# Designing a Minibinder against Type-4 Uracil-DNA Glycosylase, Step by Step

The target is a bacterial type-4 uracil-DNA glycosylase.

Target sequence: MDSKTVKLNEIAKEIERCDVCKKDKSGKAVPGEGNPDAEIVFVGEAPGRQEAKIGRPFVGRSGKFLRSLIREIGLVEEEVFITSPVKYLPDRGTPTSKDIAHGKIHLEKQLEIIDPKIIVLLGSVAAQGVLEEKIPIKKNHGNNIKKDRKLYFITFHPSAAIRFPPLKKLIMEDFEKLKSIL

Starting binder sequence: SAAEELYFAAIEVLVDKGSQSDDVLDRIEDIMRRGRNKREIRREMRRFFRENVNFENIDELLAIFR

Backbone model:
């Protein structure tokens, strides 16, 4: 195994034994998965029920849609990395700000190891977890922030997009824009 | 439909201010699908938000289903 793979596996074990992550959560840890050398990382929100059952990110309804968008823009799923700030399924409701802030601790380590050039923020929780900013997604989708030789691309979470046709159209347009900057 | 419009209004609030996970949105969908009438849907949706979702703007969501 290469050095990045070993380091990412160590972080996954930290997440699996982290009592703070597990508080008011259930199911398996979902640390993230993909290429340790990925040029592009997709950041979501938190595991759903299917993700928590399997231990893999984005395997439910919205996950299947995200993976189809990745393929549509010419990427192979094995070339990217997919993760979220919150690593366990919340028992009730949305992740709290404390959940996101704690998850950022593990997420930062993962991003430092992978060192991608592009980080795709799939919704407001991703933006808060990565940038510590409450970015209005409706206003800023399709835009990017350039910082420290990295590009942070802002778009909708696929879960909302698959359920609301106007948002589905917009996320598809955003992914075409993302394709143009790869 | 009027029920569908309420659902879309909730999604729009959640986009910037709440959860967009499959778990939360699937549960909202189930309430919409199982509701026998608009009054029941509104009541069950308000209960769901109060009990199950941590929103900074819960009053805005509750107003949709008043």
């Amino acid at each position: 195994m290469d050095s990045k793979t070993v380091k990412l596996n160590e972080i996954a074990k930290e997440i699996e034994r982290c009592d703070v992550c597990k508080k008011d959560k259930s199911g398996k840890a979902v640390p993230g998965e993909g290429n340790p050398d990925a040029e592009i990382v997709f950041v979501g929100e938190a595991p759903g029920r299917q993700e928590a059952k399997i231990g893999r990110p984005f395997v439910g309804r919205s996950g299947k849609f995200l993976r189809s968008l990745i393929r549509e823009i010419g990427l192979v799923e094995e070339e990217v990395f997919i993760t979220s700030p919150v690593k366990y399924l919340p028992d009730r409701g949305t992740p709290t700000s404390k959940d996101i802030a704690h998850g950022k601790i593990h997420l930062e380590k993962q991003l430092e190891i992978i060192d991608p050039k592009i980080i795709v923020l799939l919704g407001s929780v991703a933006a808060q977890g990565v940038l510590e900013e409450k970015i209005p997604i409706k206003k800023n989708h399709g835009n990017n922030i350039k910082k420290d030789r990295k590009l942070y691309f802002i778009t909708f979470h696929p879960s909302a997009a698959i359920r609301f046709p106007p948002l589905k159209k917009l996320i598809m347009e955003d992914f075409e824009k993302l394709k143009s900057i790869l | 439909s009027a029920a569908e419009e309420l659902y879309f209004a909730a999604i729009e609030v959640l986009v910037d201010k709440g959860s967009q996970s499959d778990d939360v949105l699937d549960r909202i969908e189930d309430i919409m699908r199982r509701g026998r009438n608009k009054r029941e849907i509104r009541r069950e949706m308000r209960r769901f938000f109060r009990e199950n979702v941590n929103f900074e703007n819960i009053d805005e969501l509750l107003a949709i289903f008043r």

Every structure here, and the effect of every mutation, was computed by a structure-prediction model; nothing was measured in the laboratory.

## Step 1: F8Y, Q20T and N54E

Mutations F8Y (helix 1), Q20T (the loop after helix 1) and N54E (a later loop) were made together on the starting design, the first baseline. Predicted binding was stronger, so all three were carried forward. Tyr8 packed on the target's Phe164 and Pro165, as Phe8 had. Thr20 kept its backbone hydrogen bonds to the target's Glu45 and Ser159 but no longer packed on His157. Glu54 still packed on the target's Thr96, and its side chain now hydrogen-bonded to the backbone of Ser97. That added polar contact may have helped, though the three effects cannot be separated.

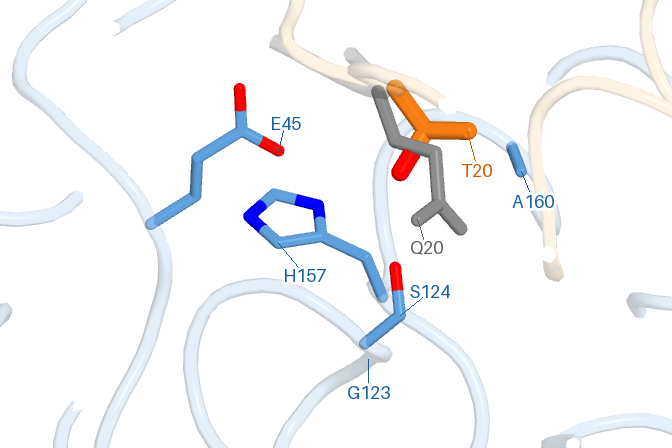
Close-up of Q20T, with the old side chain in gray, the new one in orange, and the target's Glu45, Gly123, Ser124, His157 and Ala160 in blue. Throughout, dashed lines are the polar contacts of just the one model drawn; the description keeps to bonds found in a majority of the models.

## Step 2: I11D and E29S

I11D in helix 1 was paired with E29S in helix 2. The pair was predicted to be severely damaging, and the baseline stayed as it was. In the baseline, Ile11 packed on the target's Phe164, while Glu29 formed salt bridges with the target's Arg61 and Arg163. For the variant, the model settled on no reliable placement, so there were no new contacts to read. A likely factor is that a charged Asp suits a greasy neighbor such as Phe164 poorly.

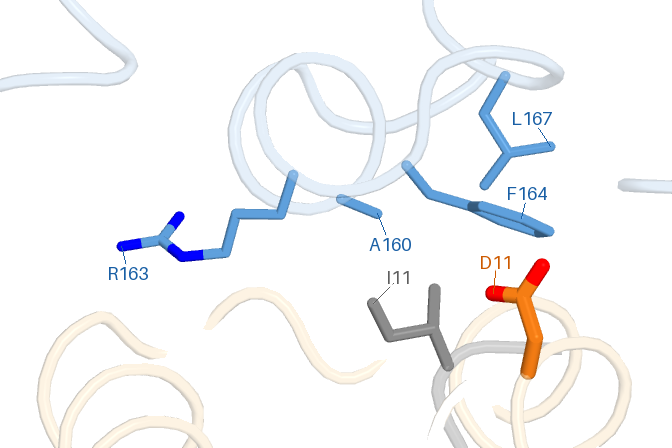
Close-up of I11D, with the variant laid onto the earlier design's pose and the target's Ala160, Arg163, Phe164 and Leu167 drawn.

## Step 3: D16R and D22S

D16R, in the loop after helix 1, came with D22S at the start of helix 2. Computed binding went down, and neither mutation was kept. Asp16 had packed on the target's Pro136 and Lys138, and its side chain had hydrogen-bonded to the backbone of Ile137 and Lys138; Arg16 held no lasting contact. Ser22 kept a hydrogen bond to the target's Ser62 but lost Asp22's salt bridge with Arg163. Placing a positive Arg near the target's Lys138 probably invited repulsion.

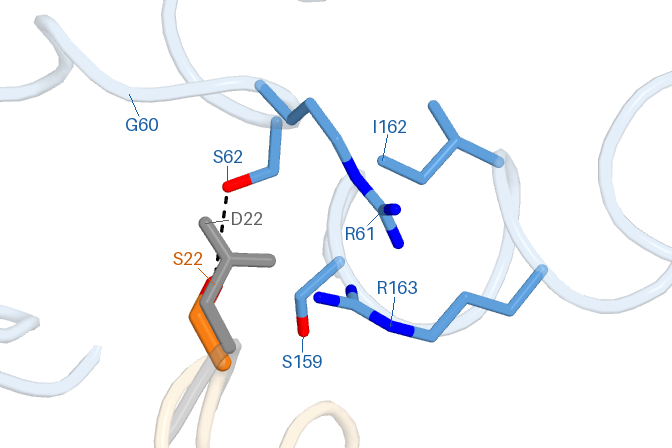
Close-up of D22S, with the target's Gly60, Arg61, Ser62, Ser159, Ile162 and Arg163 drawn.

## Step 4: S21G and D23S

S21G, in the loop, and D23S, in helix 2, were introduced together. The predicted effect was positive, and the pair became part of the baseline. Residue 21 exchanged a backbone hydrogen bond to the target's Ser159 for one to Glu45. Asp23 had formed a salt bridge with the target's Arg49; Ser23 instead packed on Gly93 and hydrogen-bonded to its backbone through its side chain. The binder's Asp30 now paired with Arg49, which may have made up for the lost charge at position 23.

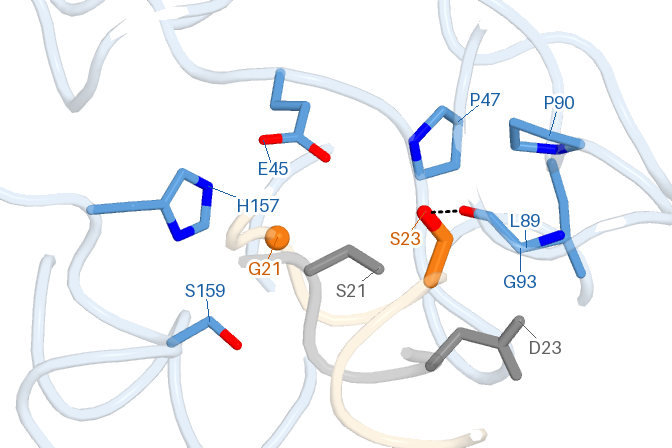
Close-up of D23S and S21G, with the target's Glu45, Pro47, Leu89, Pro90, Gly93, His157 and Ser159 drawn.

## Step 5: Y7A and G18L

The next mutations were Y7A in helix 1 and G18L in the loop that follows. Together they were predicted to diminish binding greatly, so the baseline did not change. Tyr7 had packed on the target's Arg163, a contact the small Ala7 could not hold. Leu18 kept Gly18's backbone hydrogen bond to the target's Ser124. The loss of Tyr7's bulk is thus a plausible contributor, but G18L was never tried alone.

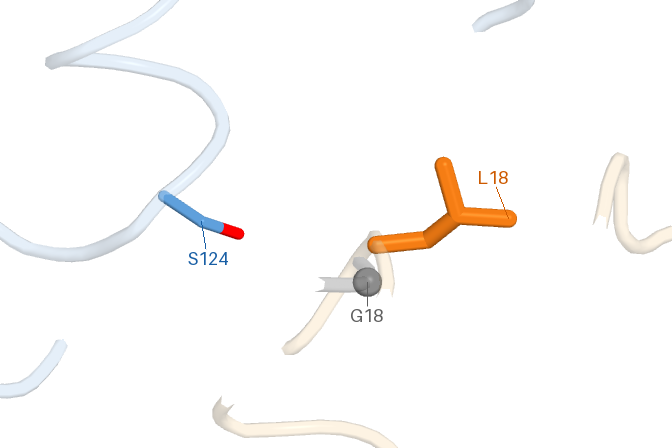
Close-up of G18L, with the target's Ser124 drawn.

## Step 6: D16Y and D26Y

Two acidic residues became aromatic: D16Y in the loop and D26Y in helix 2. Predicted binding was much weaker, and the baseline stood. Tyr16 packed on the target's Lys138 and Phe156 but gave up Asp16's hydrogen bonds to the backbone of Ile137 and Lys138. Tyr26 packed on the target's Arg49, whereas Asp26 had formed a salt bridge with Arg163. The new packing apparently did not repay the lost polar and charged contacts.

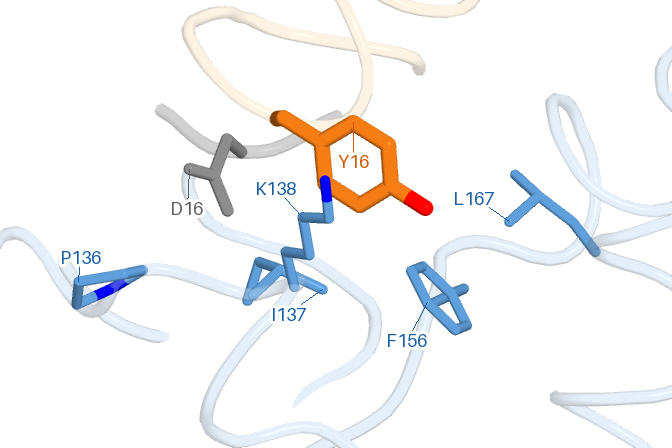
Close-up of D16Y, with the target's Pro136, Ile137, Lys138, Phe156 and Leu167 drawn.

## Step 7: S23P, L25I and E29V

All three mutations, S23P, L25I and E29V, fell in helix 2. The predicted effect was strongly negative, and none was retained. Before the change, Ser23 contacted the target's Gly93, Leu25 packed on Ser159, Ala160 and Arg163, and Glu29 formed salt bridges with Arg61 and Arg163. The model found no dependable placement for the variant. Uncharged Val29 could not have kept those salt bridges, which may be part of the cause; the shares of S23P and L25I remain unknown.

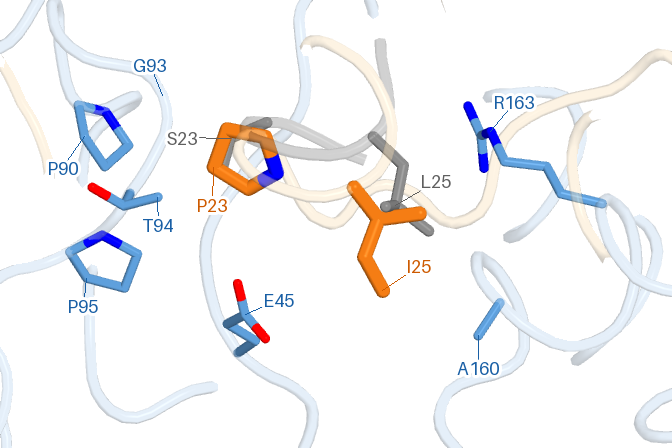
Close-up of S23P and L25I, with the variant laid onto the earlier design's pose and the target's Glu45, Pro90, Gly93, Thr94, Pro95, Ala160 and Arg163 drawn.

## Step 8: D16N and D22S

D16N was combined with D22S, the latter seen before in Step 3. This pair was predicted to be tolerated, with computed binding about level, and the baseline was left in place. Asn16 still packed on the target's Pro136 and Lys138, and its side chain still hydrogen-bonded to the backbone of Ile137 and Lys138. Ser22 lost the salt bridge with the target's Arg163 but kept hydrogen bonds to Ser62 and Ser159. Asn is close to Asp in size and also polar, which probably explains why it fitted here.

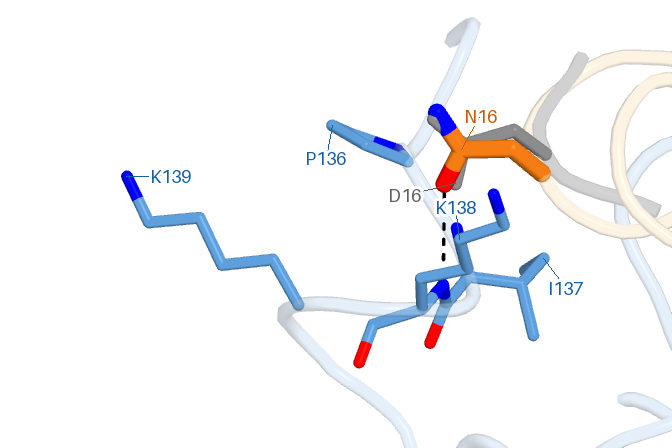
Close-up of D16N, with the target's Pro136, Ile137, Lys138 and Lys139 drawn.

## Step 9: Y7R, E12M and S23D

Y7R and E12M in helix 1 joined S23D in helix 2. Computed binding was weaker, and the baseline held. Arg7 hydrogen-bonded to the backbone of the target's Arg163 but no longer packed on that residue. Met12 packed on the target's Lys138 and Leu167, losing Glu12's backbone hydrogen bond to Lys138 and its packing on Phe164. Asp23 regained a salt bridge with the target's Arg49. Like charges at Arg7 and Arg163 may have counted against the variant.

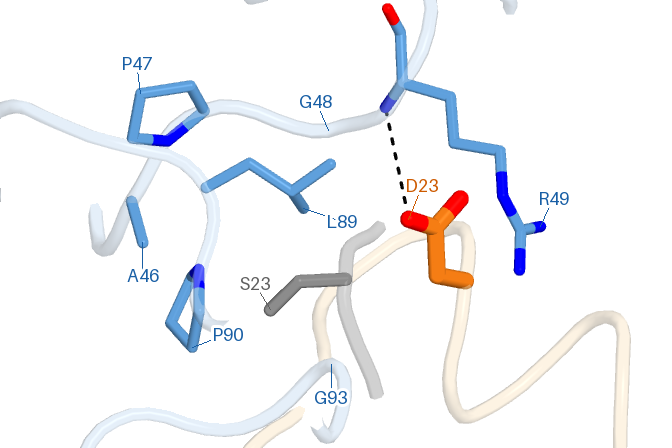
Close-up of S23D, with the target's Ala46, Pro47, Gly48, Arg49, Leu89, Pro90 and Gly93 drawn.

## Step 10: D26S and E54A

D26S in helix 2 was tested with E54A in the later loop. Predicted binding was essentially unchanged, so the baseline was not replaced. Ser26 lost Asp26's salt bridge with the target's Arg163 and made only marginal contact there. Ala54 packed on the target's Thr94 and Thr96 but lost Glu54's hydrogen bonds to Ser97. The binder's Asp22 and Glu29 also paired with Arg163 in the baseline, which may be why losing Asp26 cost little.

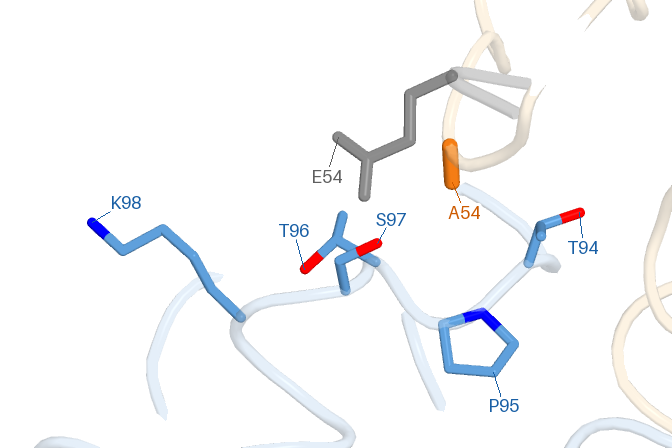
Close-up of E54A, with the target's Thr94, Pro95, Thr96, Ser97 and Lys98 drawn.

## Step 11: D16W, T20L and R27S

D16W and T20L changed the loop, and R27S changed helix 2. The trio was predicted to be highly damaging and was dropped. Trp16 packed on the target's Lys138, Phe156, Leu167 and Leu170 but lost Asp16's hydrogen bonds to the backbone. Leu20 packed on the target's Thr94, without Thr20's backbone hydrogen bonds to Glu45 and Ser159. Ser27 lost Arg27's hydrogen bond to the backbone of the target's Asp91. Greasy contact seems to have been a poor exchange for these polar ones.

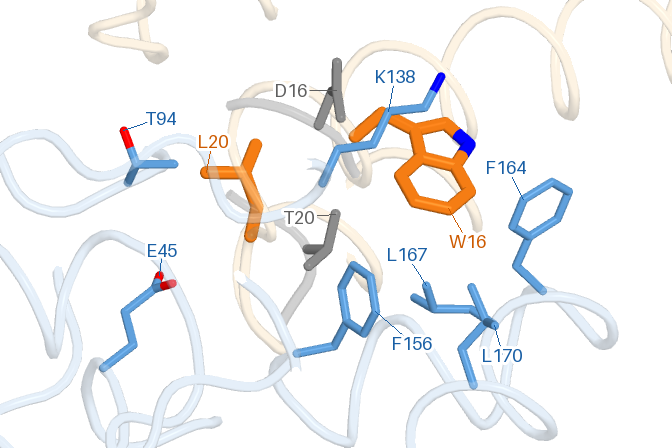
Close-up of D16W and T20L, with the old binder laid onto the new pose and the target's Glu45, Thr94, Lys138, Phe156, Phe164, Leu167 and Leu170 drawn.

## Step 12: L14D and R27K

L14D in helix 1 accompanied R27K in helix 2. Predicted binding dropped sharply, and the baseline remained. Leu14 had made no lasting contact with the target, while Arg27 had hydrogen-bonded to the backbone of the target's Asp91 and packed on Arg92. The model gave no trustworthy placement for the variant. The earlier contacts do not explain a loss at position 14; a charge there may instead have disturbed the binder's own packing.

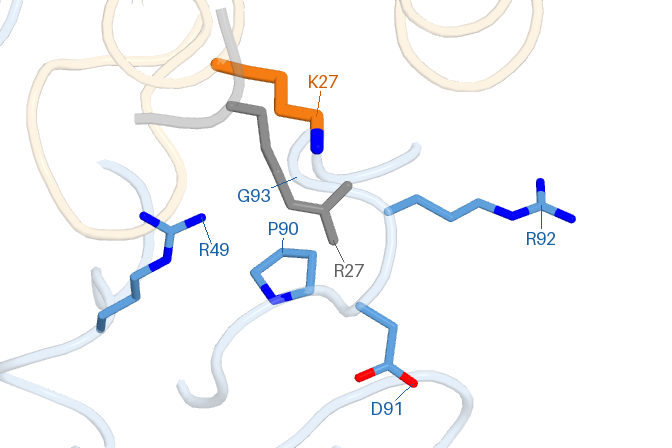
Close-up of R27K, with the variant laid onto the earlier design's pose and the target's Arg49, Pro90, Asp91, Arg92 and Gly93 drawn.

## Step 13: E12D, D16L and E56Q

This step joined E12D in helix 1 to D16L and E56Q in two loops. The predicted effect was negative, and the baseline was kept. Asp12 formed a salt bridge with the target's Lys138 but lost Glu12's backbone hydrogen bond to it and its packing on Phe164. Leu16 held none of Asp16's contacts. Residue 56 went from a faint contact with the target's Lys134 to none. Nonpolar Leu16 could not replace Asp16's side-chain hydrogen bonds, a likely part of the loss.

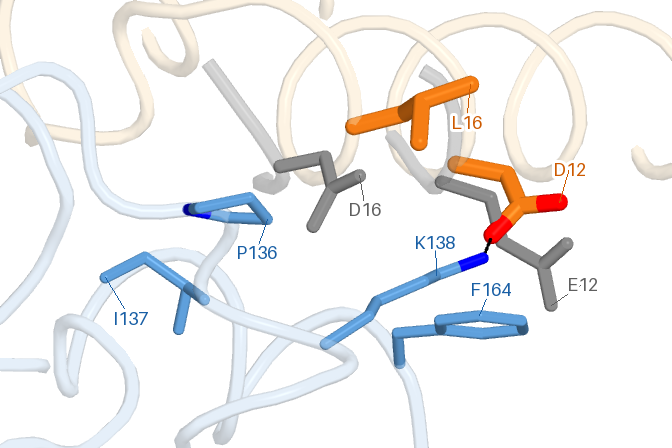
Close-up of D16L and E12D, with the target's Pro136, Ile137, Lys138 and Phe164 drawn.

## Step 14: T20A and G21S

The neighboring loop mutations T20A and G21S were made together. They were predicted to diminish binding, and the baseline went on unaltered. Ala20 kept a backbone hydrogen bond to the target's Ser159 but lost the one to Glu45, along with packing on Ala160. Ser21 moved its backbone hydrogen bond from the target's Glu45 back to Ser159. Ala's smaller side chain may account for the lost packing, but the two mutations cannot be judged separately.

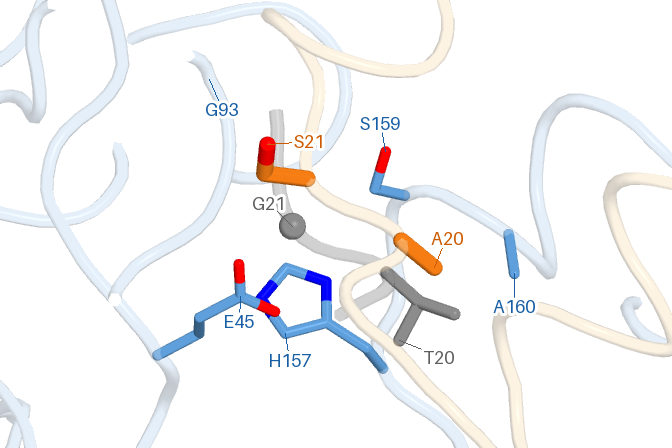
Close-up of T20A and G21S, with the target's Glu45, Gly93, His157, Ser159 and Ala160 drawn.

## Step 15: K17Y and E51R

K17Y in the loop after helix 1 was paired with E51R in helix 3. The combination was predicted to be advantageous, and both mutations entered the baseline. Lys17 had made no lasting contact with the target. Tyr17 packed on the target's Lys134, Ile135 and Pro136 and made a backbone hydrogen bond to Ser124. Arg51, like Glu51, only grazed the target's Arg92. Tyr17's aromatic ring probably suited the nonpolar Ile135 and Pro136, though E51R was not tested apart.

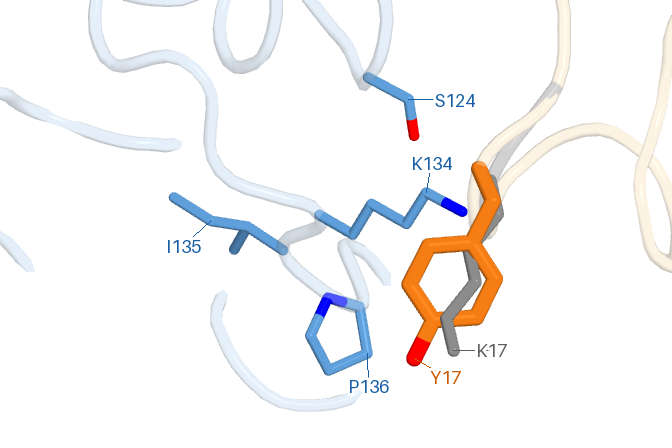
Close-up of K17Y, with the target's Ser124, Lys134, Ile135 and Pro136 drawn.

## Step 16: T20E and S23D

T20E in the loop was joined by S23D in helix 2. Computed binding went down by a large margin, and the baseline was untouched. Glu20 kept the backbone hydrogen bonds to the target's Glu45 and Ser159 and added packing on His157. Asp23 again formed a salt bridge with the target's Arg49. Elsewhere, Tyr7 lost a hydrogen bond to the target's Arg163, and Glu12 its backbone hydrogen bond to Lys138. The contacts at the mutated positions do not explain so large a drop.

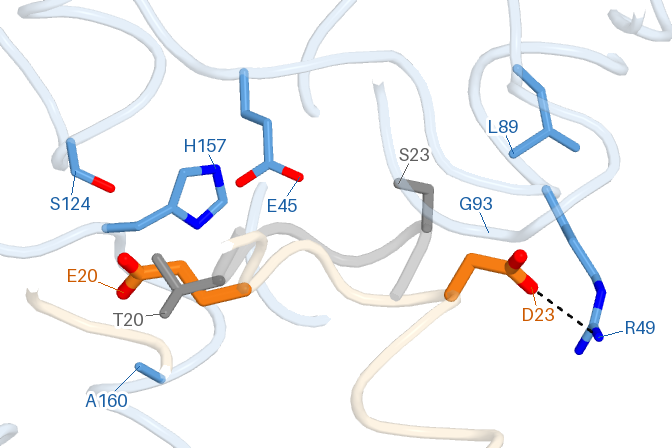
Close-up of T20E and S23D, with the target's Glu45, Arg49, Leu89, Gly93, Ser124, His157 and Ala160 drawn.

## The best design

The best design was the one from Step 15, carrying F8Y, K17Y, Q20T, S21G, D23S, E51R and N54E. Its predicted binding was far stronger than that of the starting design.

Final binder sequence: SAAEELYYAAIEVLVDYGSTGDSVLDRIEDIMRRGRNKREIRREMRRFFRRNVEFENIDELLAIFR

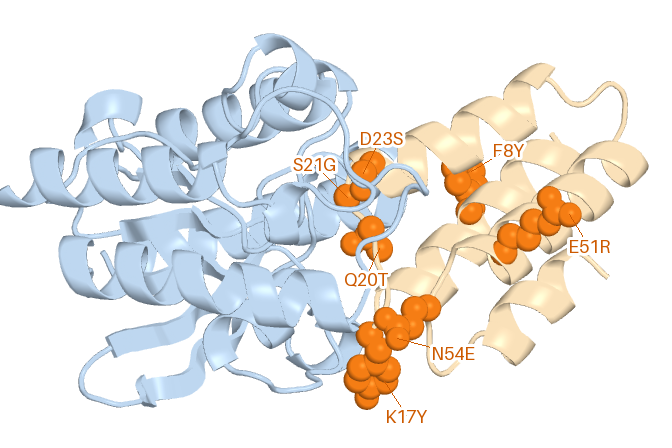
The whole final complex, with the target in pale blue, the binder in pale orange, and side chains that differ from the start as orange spheres.

## What this target wants from a binder

The predictions favor a helix 1 that sets nonpolar and aromatic side chains against the target's Arg163, Phe164 and Pro165. Tyr7, Tyr8 and Ile11 filled that role. Variants with Ala or Arg at position 7, or Asp at 11, did worse, always alongside other mutations. Glu12 also looks worth keeping, since variants with Met or Asp there lost ground.

In the next loop, position 16 gives the clearest lesson. It favors a compact polar side chain that can hydrogen-bond to the backbone of the target's Ile137 and Lys138. Asp did this and Asn was tolerated, while every variant with Arg, Leu, Tyr or Trp fell behind. Beside it, Tyr17 appears to suit the target's Ile135 and Pro136. Thr20 with Gly21 is the favored pairing near the target's Glu45 and Ser159; variants with Leu, Ala or Glu at 20 all did worse.

Helix 2 favors acidic side chains facing the target's Arg61 and Arg163, above all Glu29, whose replacement by Ser or Val accompanied severe losses. Asp22 and Asp26 seem more forgiving, since each became Ser in a variant that held level. Ser23 is preferred to Asp, even though Asp gains a salt bridge with the target's Arg49. Arg27 is best left alone, as variants with Ser or Lys there fell far behind. In the later loop, Glu54 came in with a favorable set, but Ala was tolerated.

The predictions advise against trading well-placed polar contacts for greasy bulk, putting positive charge beside the target's Lys138 or Arg163, or judging a mutation by one new salt bridge. Because most mutations were tested in groups, these remain leads to test singly.